Scientist: The target is a DUF2958 domain-containing protein from Sphingomonas.

Target sequence: MTLDLPTAILGALLENGEKTLAGIAHDPMPVVKLHCPDTGGIWLLAELDPRDPDRAFGLCDPLPGAPRVCTVSLAELGKFRGPLGLAIERDLLFQADRTLRAYGEGALAAGRIIA

Starting minibinder: MEIKDMSLKELKEYLKELKKKYPKSKKEVDSGLSMLKMIGDDAFDDNFKKKFEEYYVIRIIEKDK

The predicted pose of the binder on its target:
């Protein structure tokens, strides 16, 4: 299983998404960092859409050099293989130290995600 | 037509043509198509297209030489 998110991570992502759906103001930290060893791509995900829990929201740079806020399918992330055949992996050492917004501001300044 | 001028749909079709022309790069083409499906229209801009050309298109062509 190449994209294997623990129940606790999925729950935290859903909780954030439920706040957004309910219109509750919040400024979430990213819950999980994913990376692609082949391309160098990075995803910092903060929410799942409770109406479509395959859709994750975060800061994404699938081919380093153009970070942006977007949504992405967890199923598509799990299926993806880089040109050298490597899967997208969860960064087991990642602990967010700032909000998703702050990571986004840093990424804009640097031209890539720094996490 | 240059990659910078292509829509997402046009770039997917271009990769399918590259798959026919460069059979040794089938795996790389399939990965590129998967990348385009994963990112969708929201992330499809000029910067992404430039990086996509560098990471995928050039690799596809050079591998089959």
């Amino acid at each position: 299983m190449t994209l294997d998110l623990p129940t606790a991570i999925l729950g935290a992502l859903l909780e954030n998404g439920e706040k957004t759906l309910a219109g509750i103001a919040h400024d979430p930290m990213p819950v999980v960092k994913l990376h692609c060893p082949d391309t160098g791509g990075i995803w910092l995900l903060a929410e799942l859409d409770p109406r479509d829990p395959d859709r994750a929201f975060g800061l994404c740079d699938p081919l380093p050099g153009a970070p942006r806020v977007c949504t992405v399918s967890l199923a598509e992330l799990g299926k993806f293989r880089g040109p050298l055949g490597l899967a997208i992996e969860r960064d087991l050492l990642f602990q967010a130290d700032r909000t998703l917004r702050a990571y986004g501001e840093g990424a804009l300044a640097a031209g890539r995600i720094i996490a | 037509m240059e990659i910078k001028d292509m829509s997402l749909k046009e770039l997917k079709e271009y990769l399918k043509e590259l798959k026919k022309k460069y059979p040794k790069s089938k795996k790389e083409v399939d990965s590129g198509l998967s990348m385009l499906k994963m990112i969708g229209d929201d992330a499809f801009d000029d910067n992404f297209k430039k990086k996509f050309e560098e990471y995928y298109v050039i690799r596809i062509i050079e591998k089959d030489k």

All structures here are predictions, and every effect on binding is inferred from how the modelled interfaces score, with nothing measured.

What happens with N47F and R59L, both in the binder's third helix?

Colleague: That mutant scores far below the starting design. Originally, binder N47 rests against target A66 and binder R59 against target P83. Both replacements are more hydrophobic, which might seem to suit those partners, but the mutant has no reliable placement on the target, so its contacts can't explain the drop.

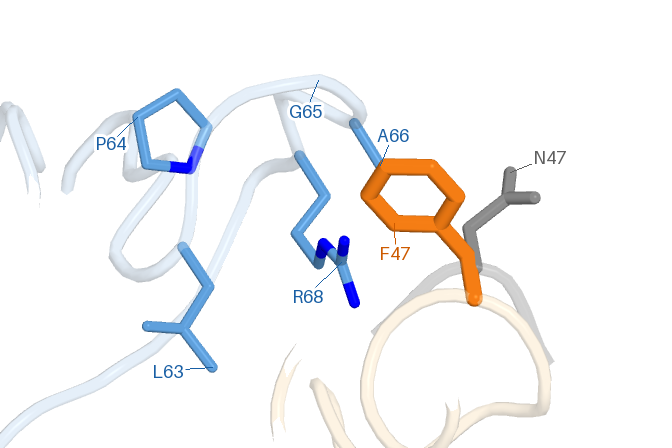
N47F is shown near target G65, A66 and R68, with the old side chain gray, the new one orange and target residues blue. In every panel, a dashed line is a polar contact in that particular model; the text counts only contacts that most of the models share.

Scientist: What about M35A in the second helix, with F52V in the third?

Colleague: It is far inferior by the score. In the starting design, binder M35 lies against target P62, L63 and F80, and binder F52 also meets L63. The mutant's binding mode is uncertain, but shortening both side chains probably leaves this hydrophobic patch poorly covered.

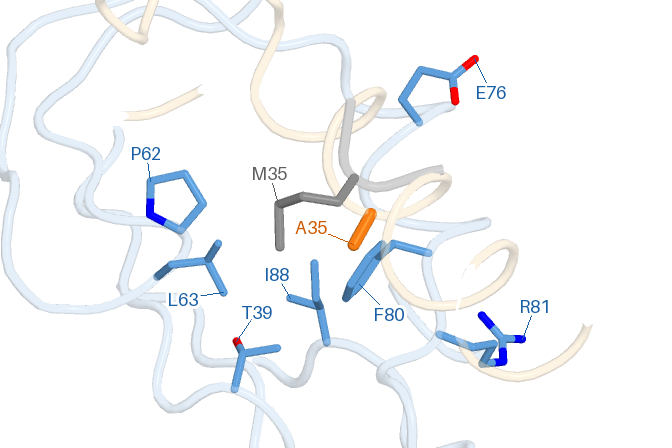
M35A, with the mutant laid onto the earlier pose, is shown beside target P62, L63 and F80.

Scientist: And Y55F with Y56E, neighbours in the third helix?

Colleague: This pair also scores far below the start. Both binder tyrosines contact target L63, and Y56 reaches target P83 too. Y55F removes only a hydroxyl, whereas Y56E puts a charge beside nonpolar groups. That makes the glutamate the likelier problem, though no trustworthy complex emerges and neither substitution is tested alone.

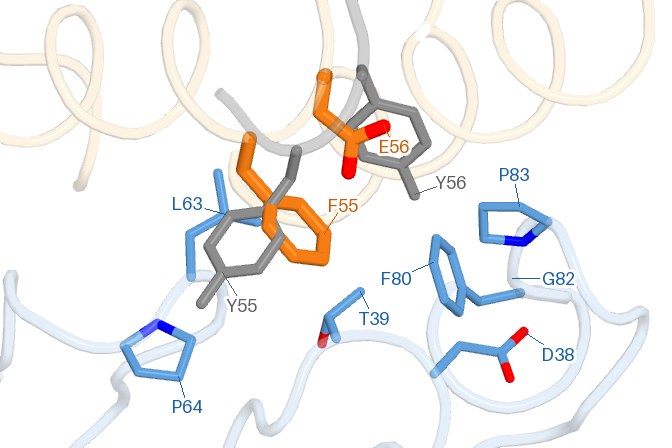
Y55F and Y56E are shown with target L63, P64 and P83.

Scientist: How does S34G in the second helix do with N47L?

Colleague: It scores above the start and becomes the best design so far. Binder S34 leans on target F80, which the glycine only grazes. Leucine keeps position 47 against target A66, and binder S31 gains a contact with target G82. Glycine may let the helix settle closer, and leucine may suit alanine's methyl group better than an amide does. Both are carried forward.

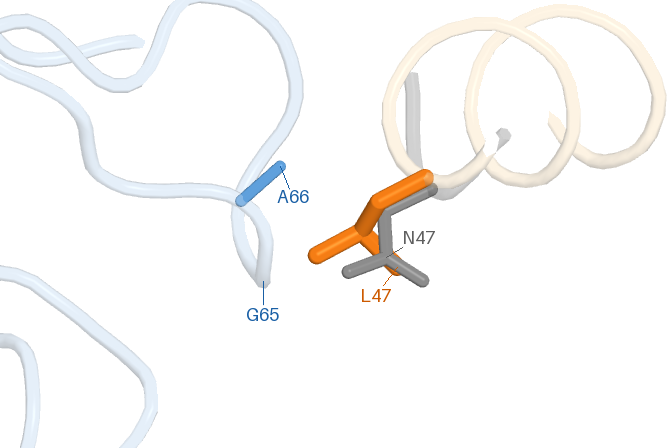
N47L is shown next to target G65 and A66.

Scientist: From there, what do I39D in the second helix and L47T give?

Colleague: A mutant far inferior by the score to the best design so far. Binder I39 normally sits against target P62, and L47 against target A66. There is no dependable pose to inspect, but both sites become more polar, and stripping water from an aspartate beside a proline ring is probably costly.

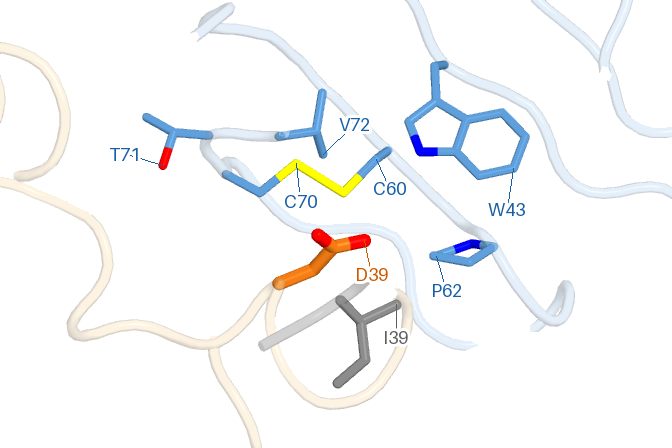
I39D is shown among target W43, C60, P62 and V72.

Scientist: Suppose the substitutions are G34F and L47W.

Colleague: The result scores far below the best design so far. Binder G34 skims target F80 and L47 meets target A66, and each now carries a large aromatic group. Crowding is plausible, especially where there was no side chain, but the prediction fails to settle on a complex that could show it.

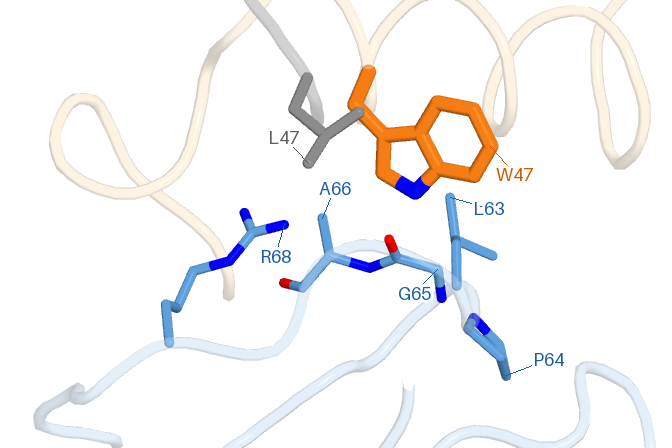
L47W is shown near target G65, A66 and R68.

Scientist: What of L8Y, K12I, M38I and D64N together?

Colleague: That mutant is superior by the score, so all four enter the best design so far. Only position 38, in the second helix, steadily contacts the target. Methionine there reaches target W43, E76, L77 and F80, and isoleucine keeps all but W43. Binder A43 also stops nestling against target R68, and binder R59 leaves target P83.

Those losses don't explain a gain. The less flexible isoleucine may help, or the benefit may be indirect, from positions 8 and 12 in the first helix or 64 in the third.

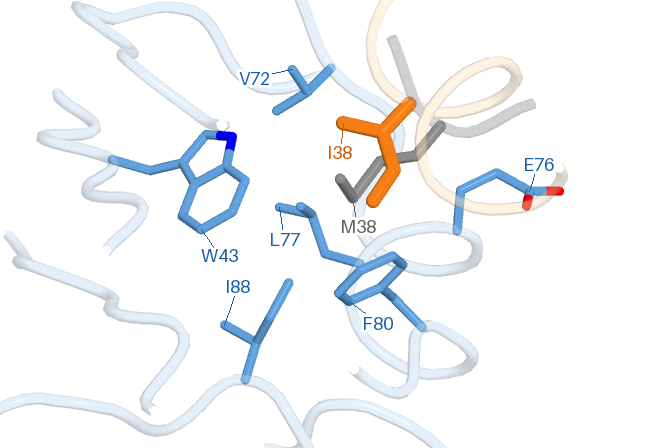
M38I is shown with target W43, E76, L77 and F80.

Scientist: How about L47I and F52E?

Colleague: It scores far below the best design so far. The binder shifts, and position 47 moves from target A66 to R68. Unlike F52, the glutamate has no steady contact with target L63, and binder F48 loses L63 too. Around target R68, binder D46 forms a salt bridge in place of D45, while binder A43 swaps a backbone hydrogen bond for packing. The new salt bridge apparently can't make up for lost aromatic cover on L63.

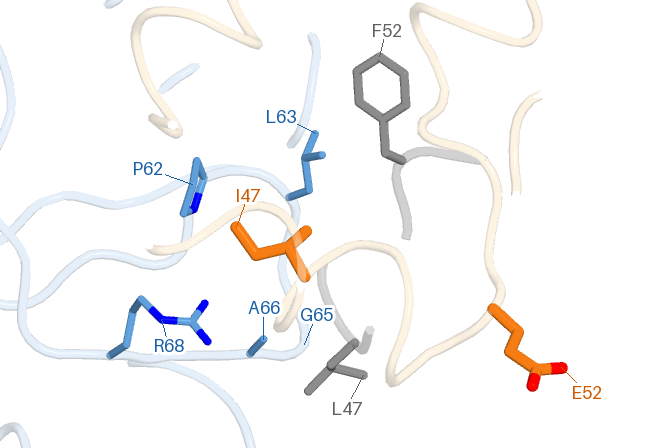
L47I and F52E are shown with target L63, A66 and R68.

Scientist: And S31P with I39S, both in the second helix?

Colleague: By the score, that is far inferior. Binder S31 hydrogen-bonds to the backbone of target R81 and fits against G82 and P83, while binder I39 covers target P62. Proline has no hydroxyl and can distort a helix, and serine offers little nonpolar surface. Either could be responsible, and the mutant's position is too uncertain to tell.

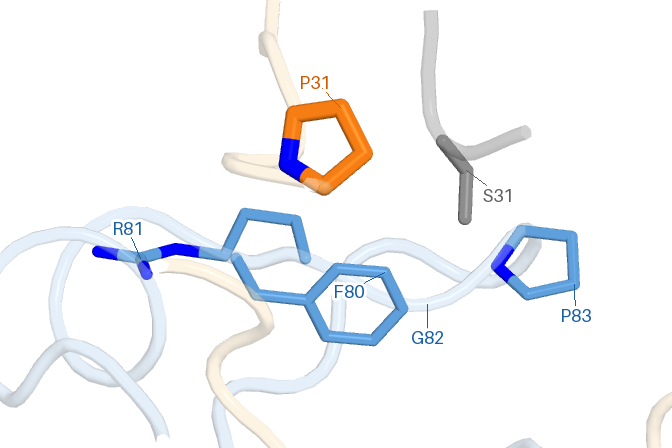
S31P, with the mutant laid onto the earlier pose, is shown beside target R81, G82 and P83.

Scientist: What follows from K27A, E28D, D45G and F48N?

Colleague: Together they score far below the best design so far. In the binder's second helix, position 27 loses its faint contacts with target P83 and G85, while 28 still brushes P83. In the loop, D45G removes the salt bridge to target R68. In the third helix, N48 hardly reaches target L63, which F48 covers.

Binder S31 also loses target G82 and P83, and binder K51 loses target G65, though binder I38 gains target P62 and binder A43 regains packing with R68. The missing charge pair and ring are the likeliest causes.

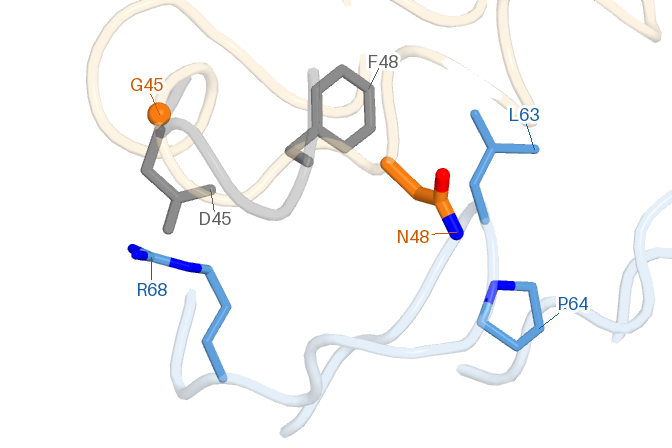
F48N and D45G are shown with target L63, P64 and R68.

Scientist: What do F48Y and R59P do in the third helix?

Colleague: They score above the best design so far, and both are kept. Whereas binder F48 contacts target L63, the tyrosine spans target P62, A66 and R68. It retains the ring and adds a hydroxyl, which may suit this partly polar site. Binder A43 gives up its backbone hydrogen bond to R68, and binder Y56 loses L63. Position 59 has no steady target contact before or after, so tyrosine is the likelier contributor, although proline could reshape the helix.

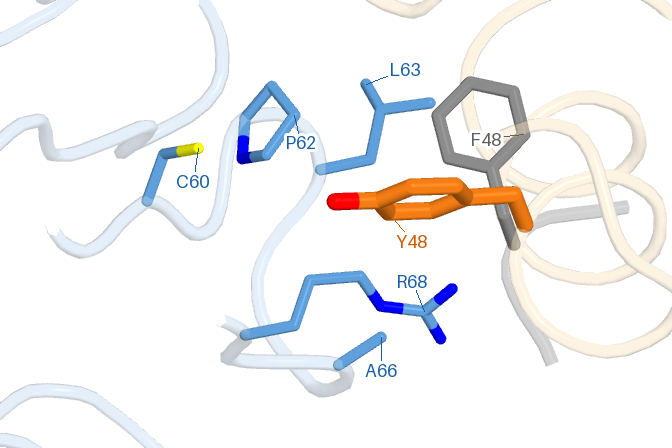
F48Y is shown with target P62, L63, A66 and R68.

Scientist: Then what about E28R and F52Y?

Colleague: This mutant is inferior by the score to the best design so far. Binder R28 lies against target P83 more fully than E28 does, and Y52 keeps target L63. Binder I38 gains target W43, and binder Y55 trades its contact with target P64 for a hydrogen bond to the backbone of target D38. The contacts don't account for the decline, though a hydroxyl beside leucine may be unwelcome.

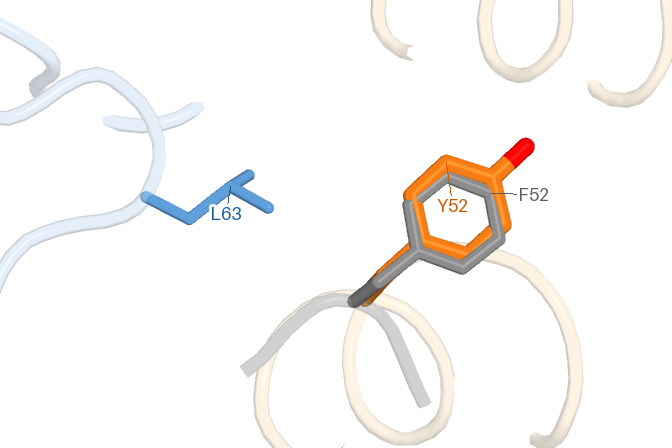
F52Y is shown next to target L63.

Scientist: How does a mutant with K27R, M35E, I38A and L47V fare?

Colleague: It scores far below the best design so far. Binder E35 keeps target L63 but loses P62 and F80. Binder A38 loses F80 and only grazes target E76, L77 and their neighbours. V47 loosens the contact with target A66, and R27 merely brushes target P83. Binder Y48 slips from A66 and R68 toward L63. Binder S31 and A43 gain hydrogen bonds with target G82 and R68 respectively, but these seem a poor exchange for so much hydrophobic contact.

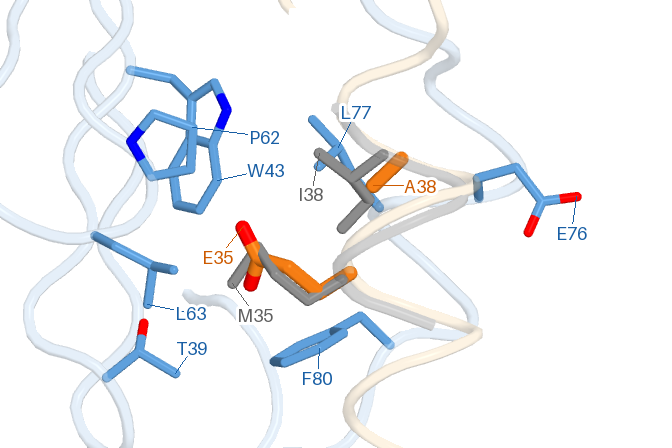
I38A and M35E are shown with target P62, L63, E76, L77 and F80.

Scientist: And S31A, M35Q, A43L and Y56T?

Colleague: That set is far inferior by the score, with no credible docked arrangement. Alanine can't make binder S31's side-chain hydrogen bond to target R81, glutamine brings polarity to M35's hydrophobic site, and threonine lacks the ring that binder Y56 lays against target P83. Leucine adds bulk to the binder's loop near target R68. Any of these could contribute.

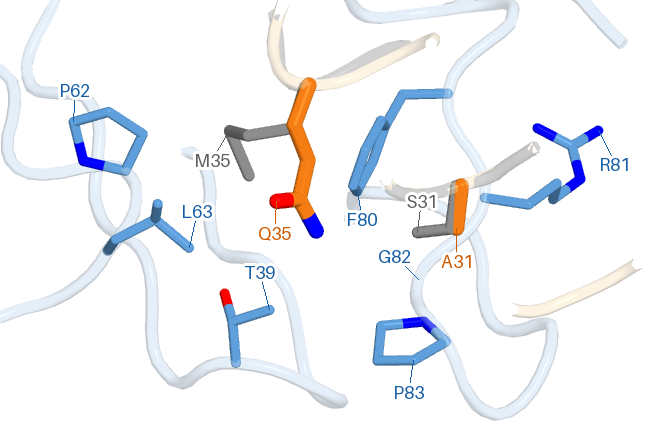
M35Q and S31A, with the mutant laid onto the earlier pose, are shown near target P62, L63, F80 and R81.

Scientist: What about K27E, E28Y, S31K and D45E?

Colleague: They score far below the best design so far. Binder K27 and E28 only skim the target loop around P83, but S31 fits closely there, and lysine may be too long. Glutamate keeps D45's charge while changing its reach toward target R68. These remain guesses, because the binder can't be placed with confidence.

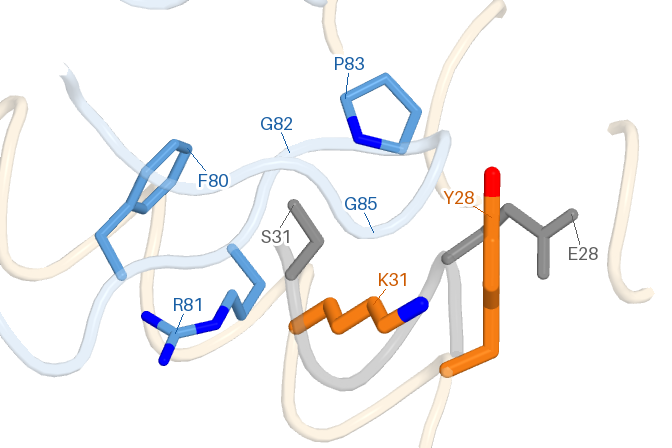
S31K and E28Y are shown with target R81, G82 and P83.

Scientist: Suppose we take G34N, I39L, Y48K and Y56D.

Colleague: The mutant is far inferior by the score, and its pose is unresolved. Asparagine adds bulk near target F80, and leucine changes the shape facing target P62. Both binder tyrosines give way to charges, with lysine where it could repel target R68 and aspartate by nonpolar target P83. Losing the rings probably matters, so this says little about I39L alone.

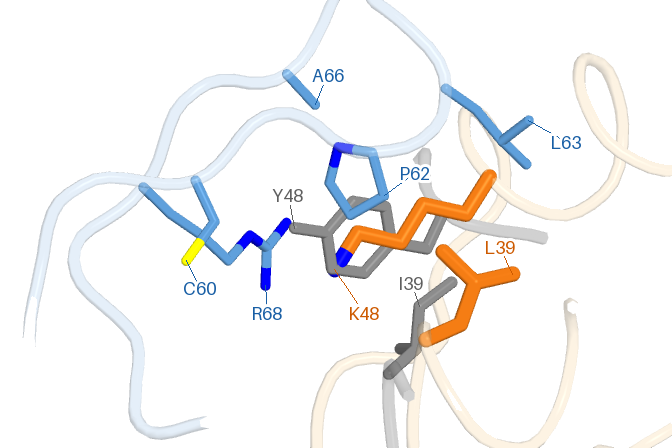
Y48K and I39L are shown with target P62, A66 and R68.

Scientist: What happens with I38T and K51F?

Colleague: It scores far below the best design so far. Binder I38 fits against target E76, L77 and F80, and threonine is similarly branched but smaller and polar. Binder K51, in the third helix, lies along target L63 and G65, where a rigid ring may fit worse than a flexible chain. Without a convincing model of the complex, the two effects can't be separated.

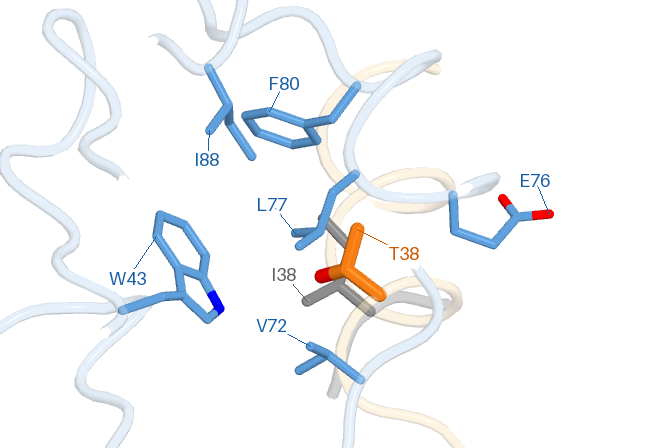
I38T is shown with target E76, L77 and F80.

Scientist: Which design is best overall?

Colleague: The one carrying L8Y, K12I, S34G, M38I, N47L, F48Y, R59P and D64N. It scores far above the start, and its interface is predicted with confidence.

Final sequence: MEIKDMSYKELIEYLKELKKKYPKSKKEVDSGLGMLKIIGDDAFDDLYKKKFEEYYVIPIIEKNK

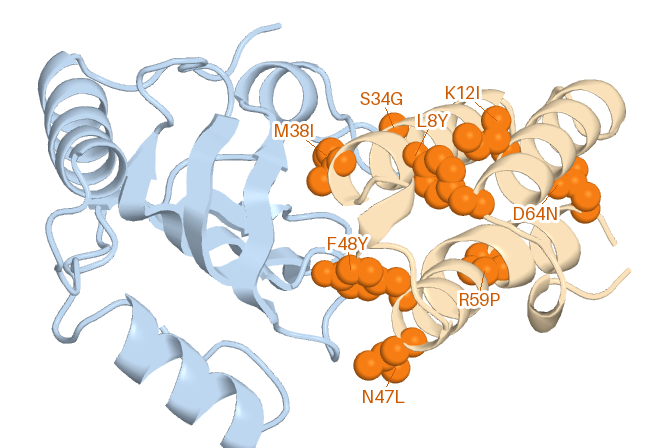
The whole final complex is shown with the target pale blue, the binder pale orange and side chains that differ from the start as orange spheres.

Scientist: So what does this target want from a binder?

Colleague: The predictions favor hydrophobic cover for target P62, L63, L77 and F80. The binder's second helix supplies M35, I38 and I39, with glycine at 34 and K37 against target E76, albeit near the like charge of target K79. The third helix brings K51, F52 and Y55 to target L63, leucine at 47 to target A66, tyrosine at 48 to target P62, A66 and R68, and Y56 to target P83. Polar anchors flank this patch: a small hydrogen-bond donor, binder S31, at the backbone of target R81, and an acid, binder D45, paired with target R68.

The predictions disfavor smaller or polar replacements at binder positions 35, 38 and 39, loss of the rings at 48, 52 and 56, bulk at 31 and 34, and large aromatics at 47. Since every mutant combines substitutions, these preferences are inferences from groups of changes.